Researcher: The target is a tetratricopeptide repeat protein from an Anaerolineales bacterium: MSKWWPFRKSEQTPQNTYREEEQAFHKHETELRQYMAQQIEAGVSRQALLKKMEAQAIELEQVQNTADDKGRLRAYDLVYGELRDALMRNLQSGRVLEMNGRIAEAIDYYETAVADQMSTRFPYEHLRIIYRRQEQYADALRICETAVANPFLEDKDHQHFQSWVDKFKQHLQTS

The starting minibinder is: MRRRLRRLMNIIYDAFEDFLDNLDSDVSDDDDLEDLYFHSEERDKLFEQAFEFFNKAMEFLRSLQ

Computed backbone of the complex, before any changes:
């Protein structure tokens, strides 16, 4: 190759870099979805997985230099976003069912949100009230204990649900 | 652009979680008041409107990815 041949530049064009990033994105997306499915099947909560992925994405942003790094970050953004949306859509479904008086179906969605370890008090509070009104005091206690054990809830929420744990335990002892 | 978009989506998601928490934070421990509070038509309307806004905002932002 002559050094003075200025028209030989196909290997280093922006188009080639874009194709490398796109290939990396699809590869990392596939790997990340497989990893996520394995973690969920192994019993890792969706909230715990979200926190792990968020931390990994933050670290990757600080060293984003190659097409592979950029593709990997794109994959994280896509899969992380889908997981957050799935959590919220599940919660919305439970709320809609509850508003329409379909309480038994709403319970299933709220129990899923509890199993996901969602970082909002909403599903725990609604289940506490639902189970209390159905006189299912053992289930109400279980939900409050689960909320106290959820590391993604704030201290004020832990204190709130602990007070209900105490009340339900007393009720079950005197019944 | 992609980083800023992701951060904006997370801000909106977190704000909506805060909305849900704050709406429930004033619930009384009194059984009768709890029943009235959770079945309020005004509160139900607020939830519906907030969820609709959230879903539309997220749908738009996802379309920019």
């Amino acid at each position: 190759m002559s050094k003075w041949w200025p028209f030989r530049k196909s290997e280093q064009t922006p188009q080639n870099t874009y194709r490398e990033e796109e290939q990396a994105f699809h590869k990392h997306e596939t790997e990340l979805r497989q990893y996520m499915a394995q973690q969920i099947e192994a019993g890792v909560s969706r909230q715990a997985l979200l926190k792990k992925m968020e931390a990994q994405a933050i670290e990757l942003e600080q060293v984003q230099n190659t097409a592979d790094d950029k593709g990997r970050l794109r994959a994280y953004d896509l899969v992380y976003g889908e997981l957050r949306d799935a959590l919220m859509r599940n919660l919305q479904s439970g709320r809609v069912l509850e508003m329409n008086g379909r309480i038994a179906e709403a319970i299933d969605y709220y129990e899923t949100a509890v199993a996901d370890q969602m970082s909002t008090r909403f599903p725990y509070e609604h289940l506490r009230i639902i189970y209390r009104r159905q006189e299912q005091y053992a289930d109400a206690l279980r939900i409050c204990e689960t909320a106290v054990a959820n590391p993604f809830l704030e201290d004020k929420d832990h204190q709130h649900f602990q007070s209900w744990v105490d009340k339900f335990k007393q009720h079950l002892q005197t019944s | 652009m992609r980083r800023r978009l992701r951060r904006l989506m997370n801000i909106i998601y977190d704000a909506f979680e805060d909305f849900l928490d704050n709406l429930d934070s004033d619930v009384s421990d009194d059984d009768d008041l709890e029943d009235l509070y959770f079945h309020s038509e005004e509160r139900d309307k607020l939830f519906e409107q907030a969820f609709e806004f959230f879903n539309k905002a997220m749908e738009f932002l996802r379309s920019l990815q």

Where does it sit?

Modeller: Its three helices meet a mostly helical site, where target M88, F122 and I129 offer nonpolar surface among charged residues. All structures and outcomes here are computed by a model that scores each variant's interface, not measured.

Researcher: Take R2I/R6S/D31S/D35S. These binder residues form salt bridges to the target: R2 to E21, R6 to E61 and D77, D31 to R132, and D35 to R133.

Modeller: The prediction hardly moves, so the starting design remains the baseline. Those bridges vanish, but binder R3 gains one to target D77, perhaps compensating.

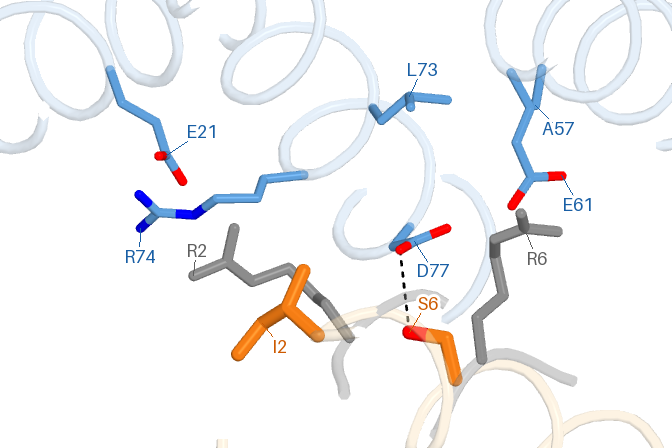
R6S and R2I near target E21, E61, R74 and D77, with old side chains gray, new ones orange and target residues blue. These views use one predicted model apiece and draw its polar contacts as dashes; the text goes by what most predictions agree on, which may be fewer bonds.

Researcher: What about D32E/M58I? D32 has no lasting partner, and M58 grazes target D85.

Modeller: It comes out level. Neither replacement engages the target any further.

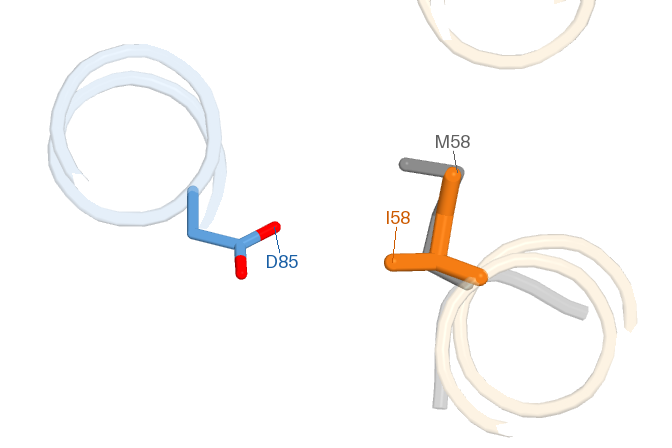
M58I beside target D85.

Researcher: And R4T/S25D? R4 makes no regular contact, while loop residue S25 brushes target R121.

Modeller: Modelled binding is about the same. D25 forms a salt bridge with R121, but binder R7 loses its bridge to target E61.

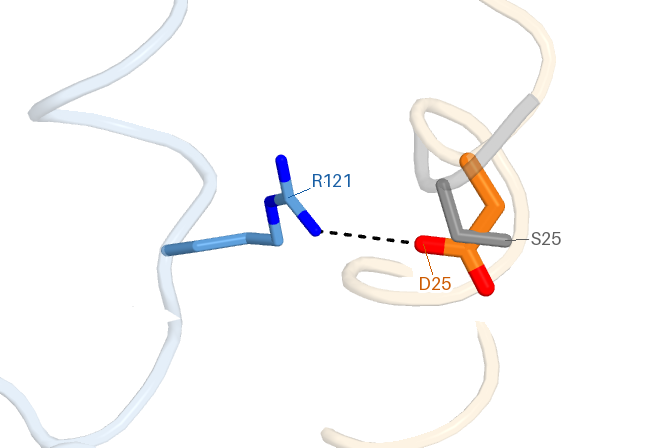
S25D beside target R121.

Researcher: R6Y/N10Q changes helix 1, where R6 pairs with target E61 and D77, and N10 hydrogen-bonds to target R84.

Modeller: Again the model sees little difference. Both newcomers rest against target Y80, and Q10 keeps the hydrogen bond. Packing may offset the lost bridges.

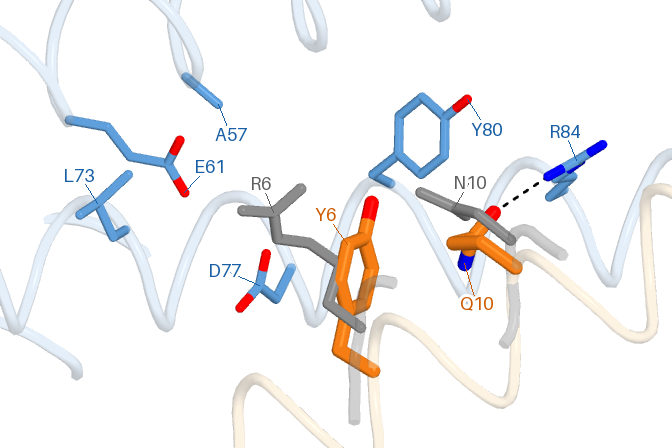
R6Y and N10Q near target E61, D77, Y80 and R84.

Researcher: How does R2E/D14W/F16M/L20Y fare? R2 bridges to target E21 and D14 to target R84; F16 lies against target M88, and L20 against target F122.

Modeller: The modelled interaction gets weaker. E2 pairs with target R74, M16 keeps M88, and Y20 extends to target M88, L91 and Q92. However, R84 loses its bonds to binder positions 10 and 14, which may outweigh the added packing.

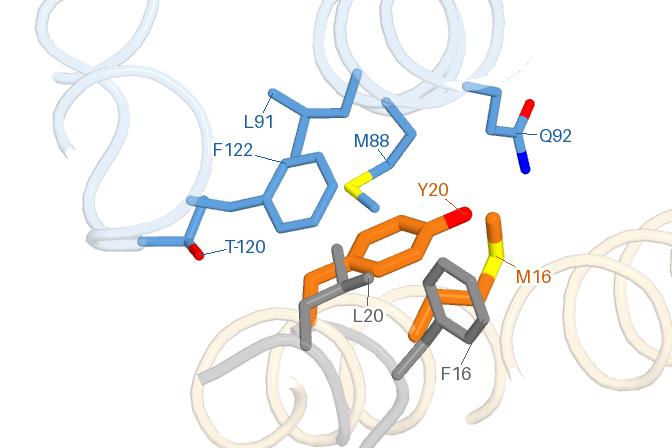
L20Y and F16M near target M88, L91, Q92 and F122.

Researcher: Consider Y13L/E17Y/D24E/F51Y. Y13, E17 and F51 all touch target M88, E17 hydrogen-bonds to target S119, and D24 meets target F122.

Modeller: It comes out behind in the prediction. E24 gains hydrogen bonds to target R121 and H126, but Y17 loses the S119 bond and L13 leaves M88. Y51 keeps its neighbours, though its hydroxyl may suit them poorly. No one swap can be blamed.

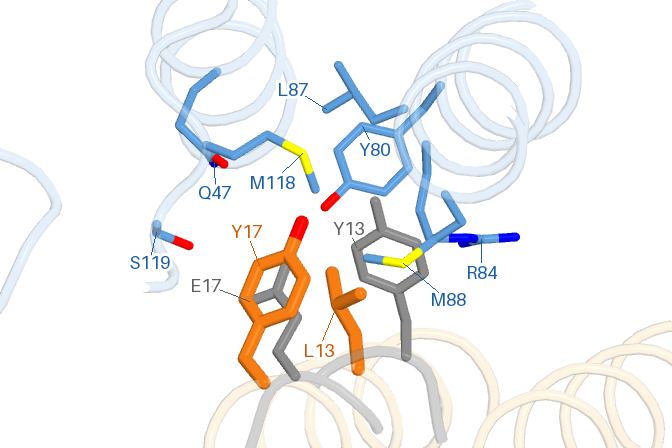
E17Y and Y13L near target R84, M88, M118 and S119.

Researcher: What of R3K/F38V/F47V/R62K? Their target partners are E61 for R3, H126 and I129 for F38, R95 and F122 for F47, and D85 for R62.

Modeller: Predicted binding holds steady. V38 retains I129, V47 keeps both partners, and K62 preserves the salt bridge. Keeping nonpolar or positive character seems sufficient here.

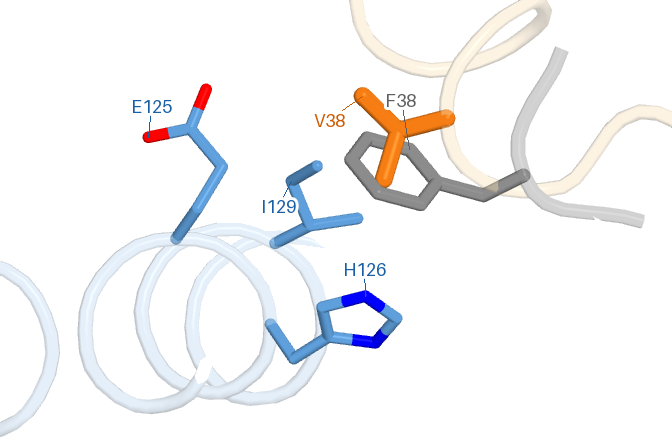
F38V near target H126 and I129.

Researcher: Now Y13N/D14E/S25D/D29G. Y13 leans on target R84 and M88, D14 bridges to R84, S25 skims target R121, and D29 meets target W164 and K167.

Modeller: This variant is more likely to bind, by the model, and becomes the baseline. N13 keeps only R84, E14 disengages, G29 makes glancing contacts, and D25 bridges to R121. That bridge brought no gain earlier, so a smaller residue 13 or a more flexible loop may contribute.

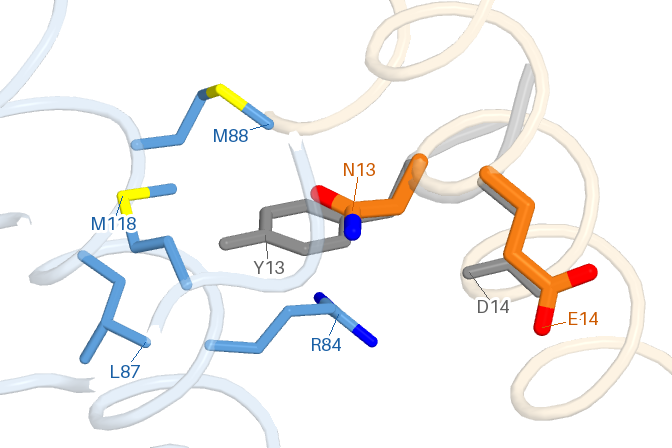
Y13N and D14E near target R84 and M88.

Researcher: From there, R7A/F38L? R7 only grazes target E61, while F38 now sits against target E98, I129, I130 and R133.

Modeller: The prediction is essentially unchanged. A7 has no partner, and L38 rests on target H126 and I129, with a backbone hydrogen bond to target R95. An aromatic ring looks optional at 38.

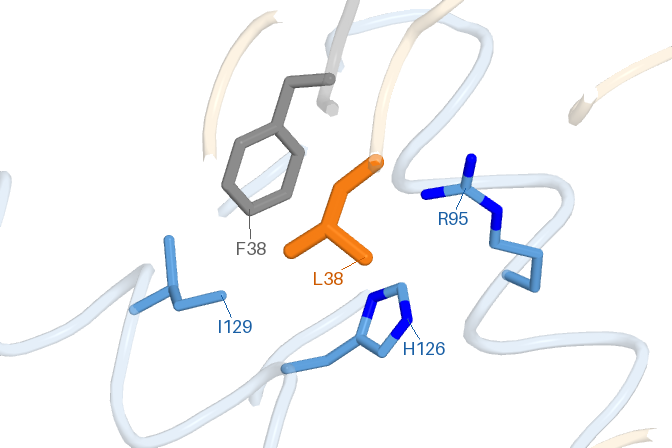
F38L near target R95, H126 and I129, with the old binder laid onto the new pose.

Researcher: What happens with R3H/N10A/E34I/F51H? R3 touches target E61, N10 hydrogen-bonds to target Y80 and R84, E34 bridges to target R128 and R132, and F51 covers target M88 and Q92.

Modeller: It falls far behind, and the model cannot place the binder reliably. With no contacts to interpret, I can only suspect the combined loss of polar bonds and nonpolar packing.

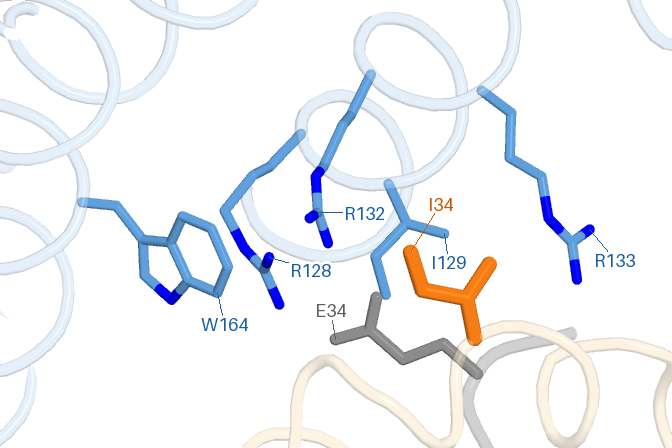
E34I near target R128, I129 and R132.

Researcher: And N10Q/D32E? N10 bonds to target Y80 and R84; D32 still lacks a partner.

Modeller: The modelled interaction gets stronger, making this the baseline. Q10 merely brushes target E54 and E32 stays free, while binder R62 and Q65 gain contact with target G81 and D77. Both swaps appeared in earlier neutral steps, and their own contacts don't explain the gain.

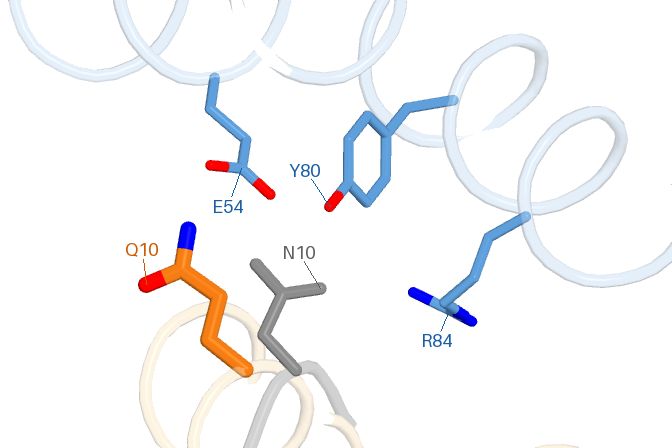
N10Q near target E54, Y80 and R84.

Researcher: R43Y/F54Y alters helix 3. R43 lightly touches target R95, and F54 lies on target M88.

Modeller: It is less likely to bind, by the model. Y43 rests on R95 and hydrogen-bonds to target H126, and Y54 keeps M88. The contacts offer no clear reason for the decline.

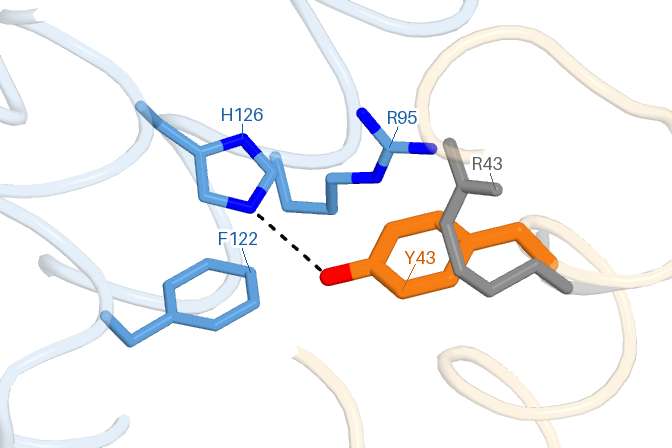
R43Y near target R95, F122 and H126.

Researcher: Then N13D/D31N/F38Y/R43P? N13 touches target R84, D31 bridges to target R132, F38 sits by target E98 and I129, and R43 skims target R95.

Modeller: Predicted binding drops sharply. D13 bridges to R84, N31 keeps only a hydrogen bond and packing at R132, and Y38 bonds to E98 but leaves I129. P43 has no partner, and proline may disturb helix 3.

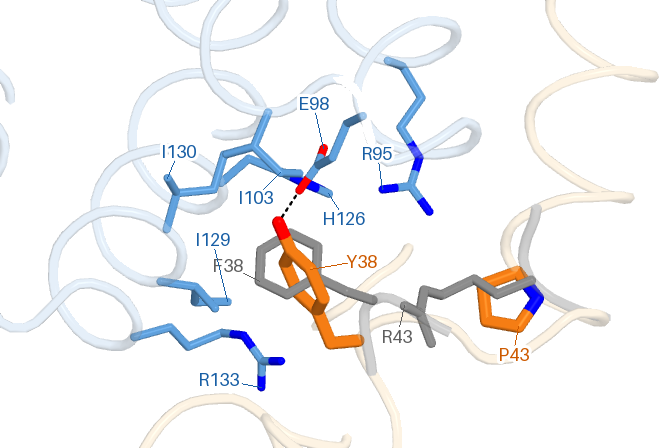
F38Y and R43P near target R95, E98, I129 and R133.

Researcher: How about R2K/S28D/E34D/R43V? R2 bridges to target D77, S28 hydrogen-bonds to target E125, E34 pairs with target R128 and R132, and R43 grazes target R95.

Modeller: The modelled interaction gets much weaker. K2 and V43 lose touch, D28 gives up E125, and the shorter D34 keeps R128 but misses R132. The losses may add up, and every replacement of R43 so far accompanies a decline.

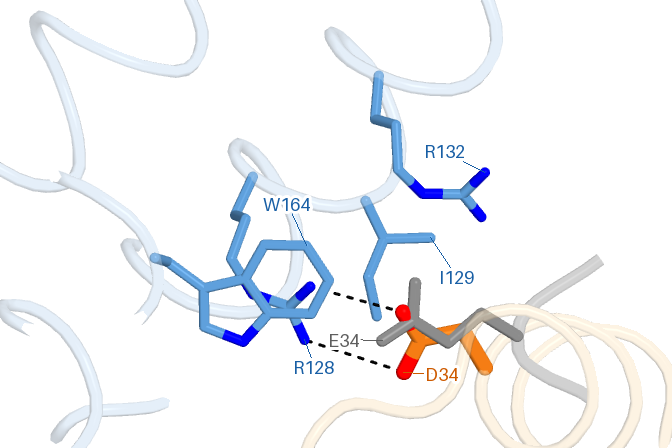
E34D near target R128, I129 and R132.

Researcher: Take L20D/D35E/D44E/R62I. L20 rests on target F122; D35 bridges to target R132 and R133, D44 to target R95, and R62 to target D85.

Modeller: This lands well behind in the prediction, with no trustworthy placement. Putting a charge against F122 is a plausible cause, as is removing the partner of D85.

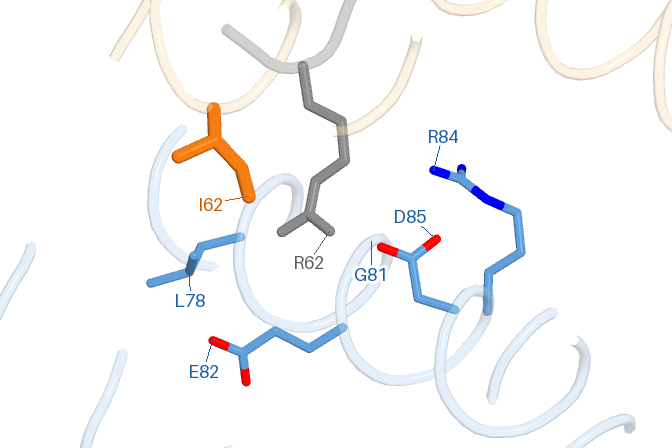
R62I near target G81, R84 and D85, with the variant laid onto the earlier design's pose.

Researcher: What does E34Y/D35K do? Between them, these helix 2 acids bridge to target R128, R132 and R133.

Modeller: The model rates binding as less likely. Y34 lies against target I129 and R133, K35 scarcely reaches R133, and their bridges disappear. Removing both acids and adding a positive charge probably suits this arginine-rich patch poorly.

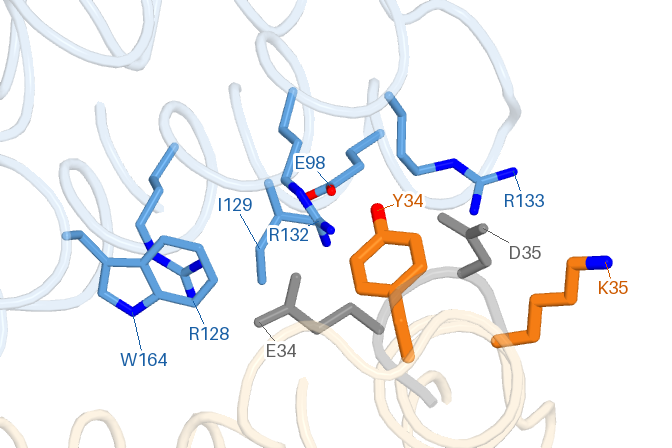
E34Y and D35K near target R128, I129, R132 and R133.

Researcher: And G29A/E34K? G29 skims target R128 and W164, while E34 pairs with target R128 and R132.

Modeller: It finishes about even in the prediction. A29 has no partner, K34 bridges to target E125, and binder E32 takes over R132. With D35 also retained, neighbouring acids seem able to cover for E34.

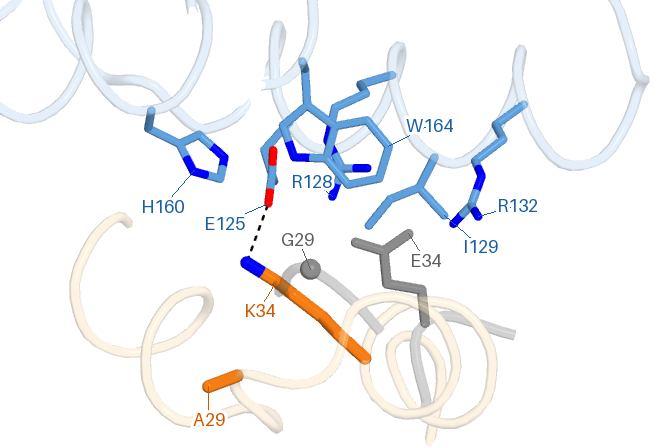
E34K and G29A near target E125, R128 and R132.

Researcher: Which design is best overall, and what does this target want?

Modeller: The best predicted design carries N10Q/Y13N/D14E/S25D/D29G/D32E: MRRRLRRLMQIINEAFEDFLDNLDDDVSGDDELEDLYFHSEERDKLFEQAFEFFNKAMEFLRSLQ

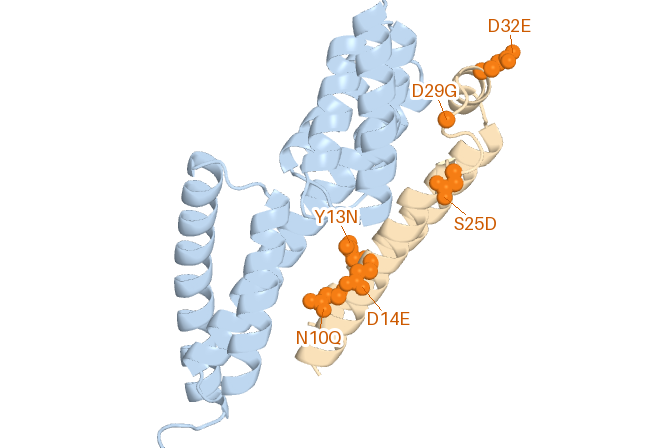
The final complex, with the target pale blue, the binder pale orange and side chains changed from the start as orange spheres.

Modeller: Its interface is confidently modelled, though most changes came in groups, leaving individual credit uncertain. The predictions favor a nonpolar centre: binder F16, F51 and F54 against target M88, and L20 and F47 against target F122. Smaller nonpolar side chains are tolerated at 47, and at 38 beside target I129.

Around that centre, they favor complementary charge: binder acids among positions 31 to 35 facing target R128, R132 and R133, D44 facing target R95, and arginine or lysine at 62 facing target D85. Individual salt bridges often look replaceable, and extra contacts do not guarantee a gain. The predictions argue against making binder positions 20, 51 or 54 more polar, replacing R43, or removing the acids at 34 and 35 together.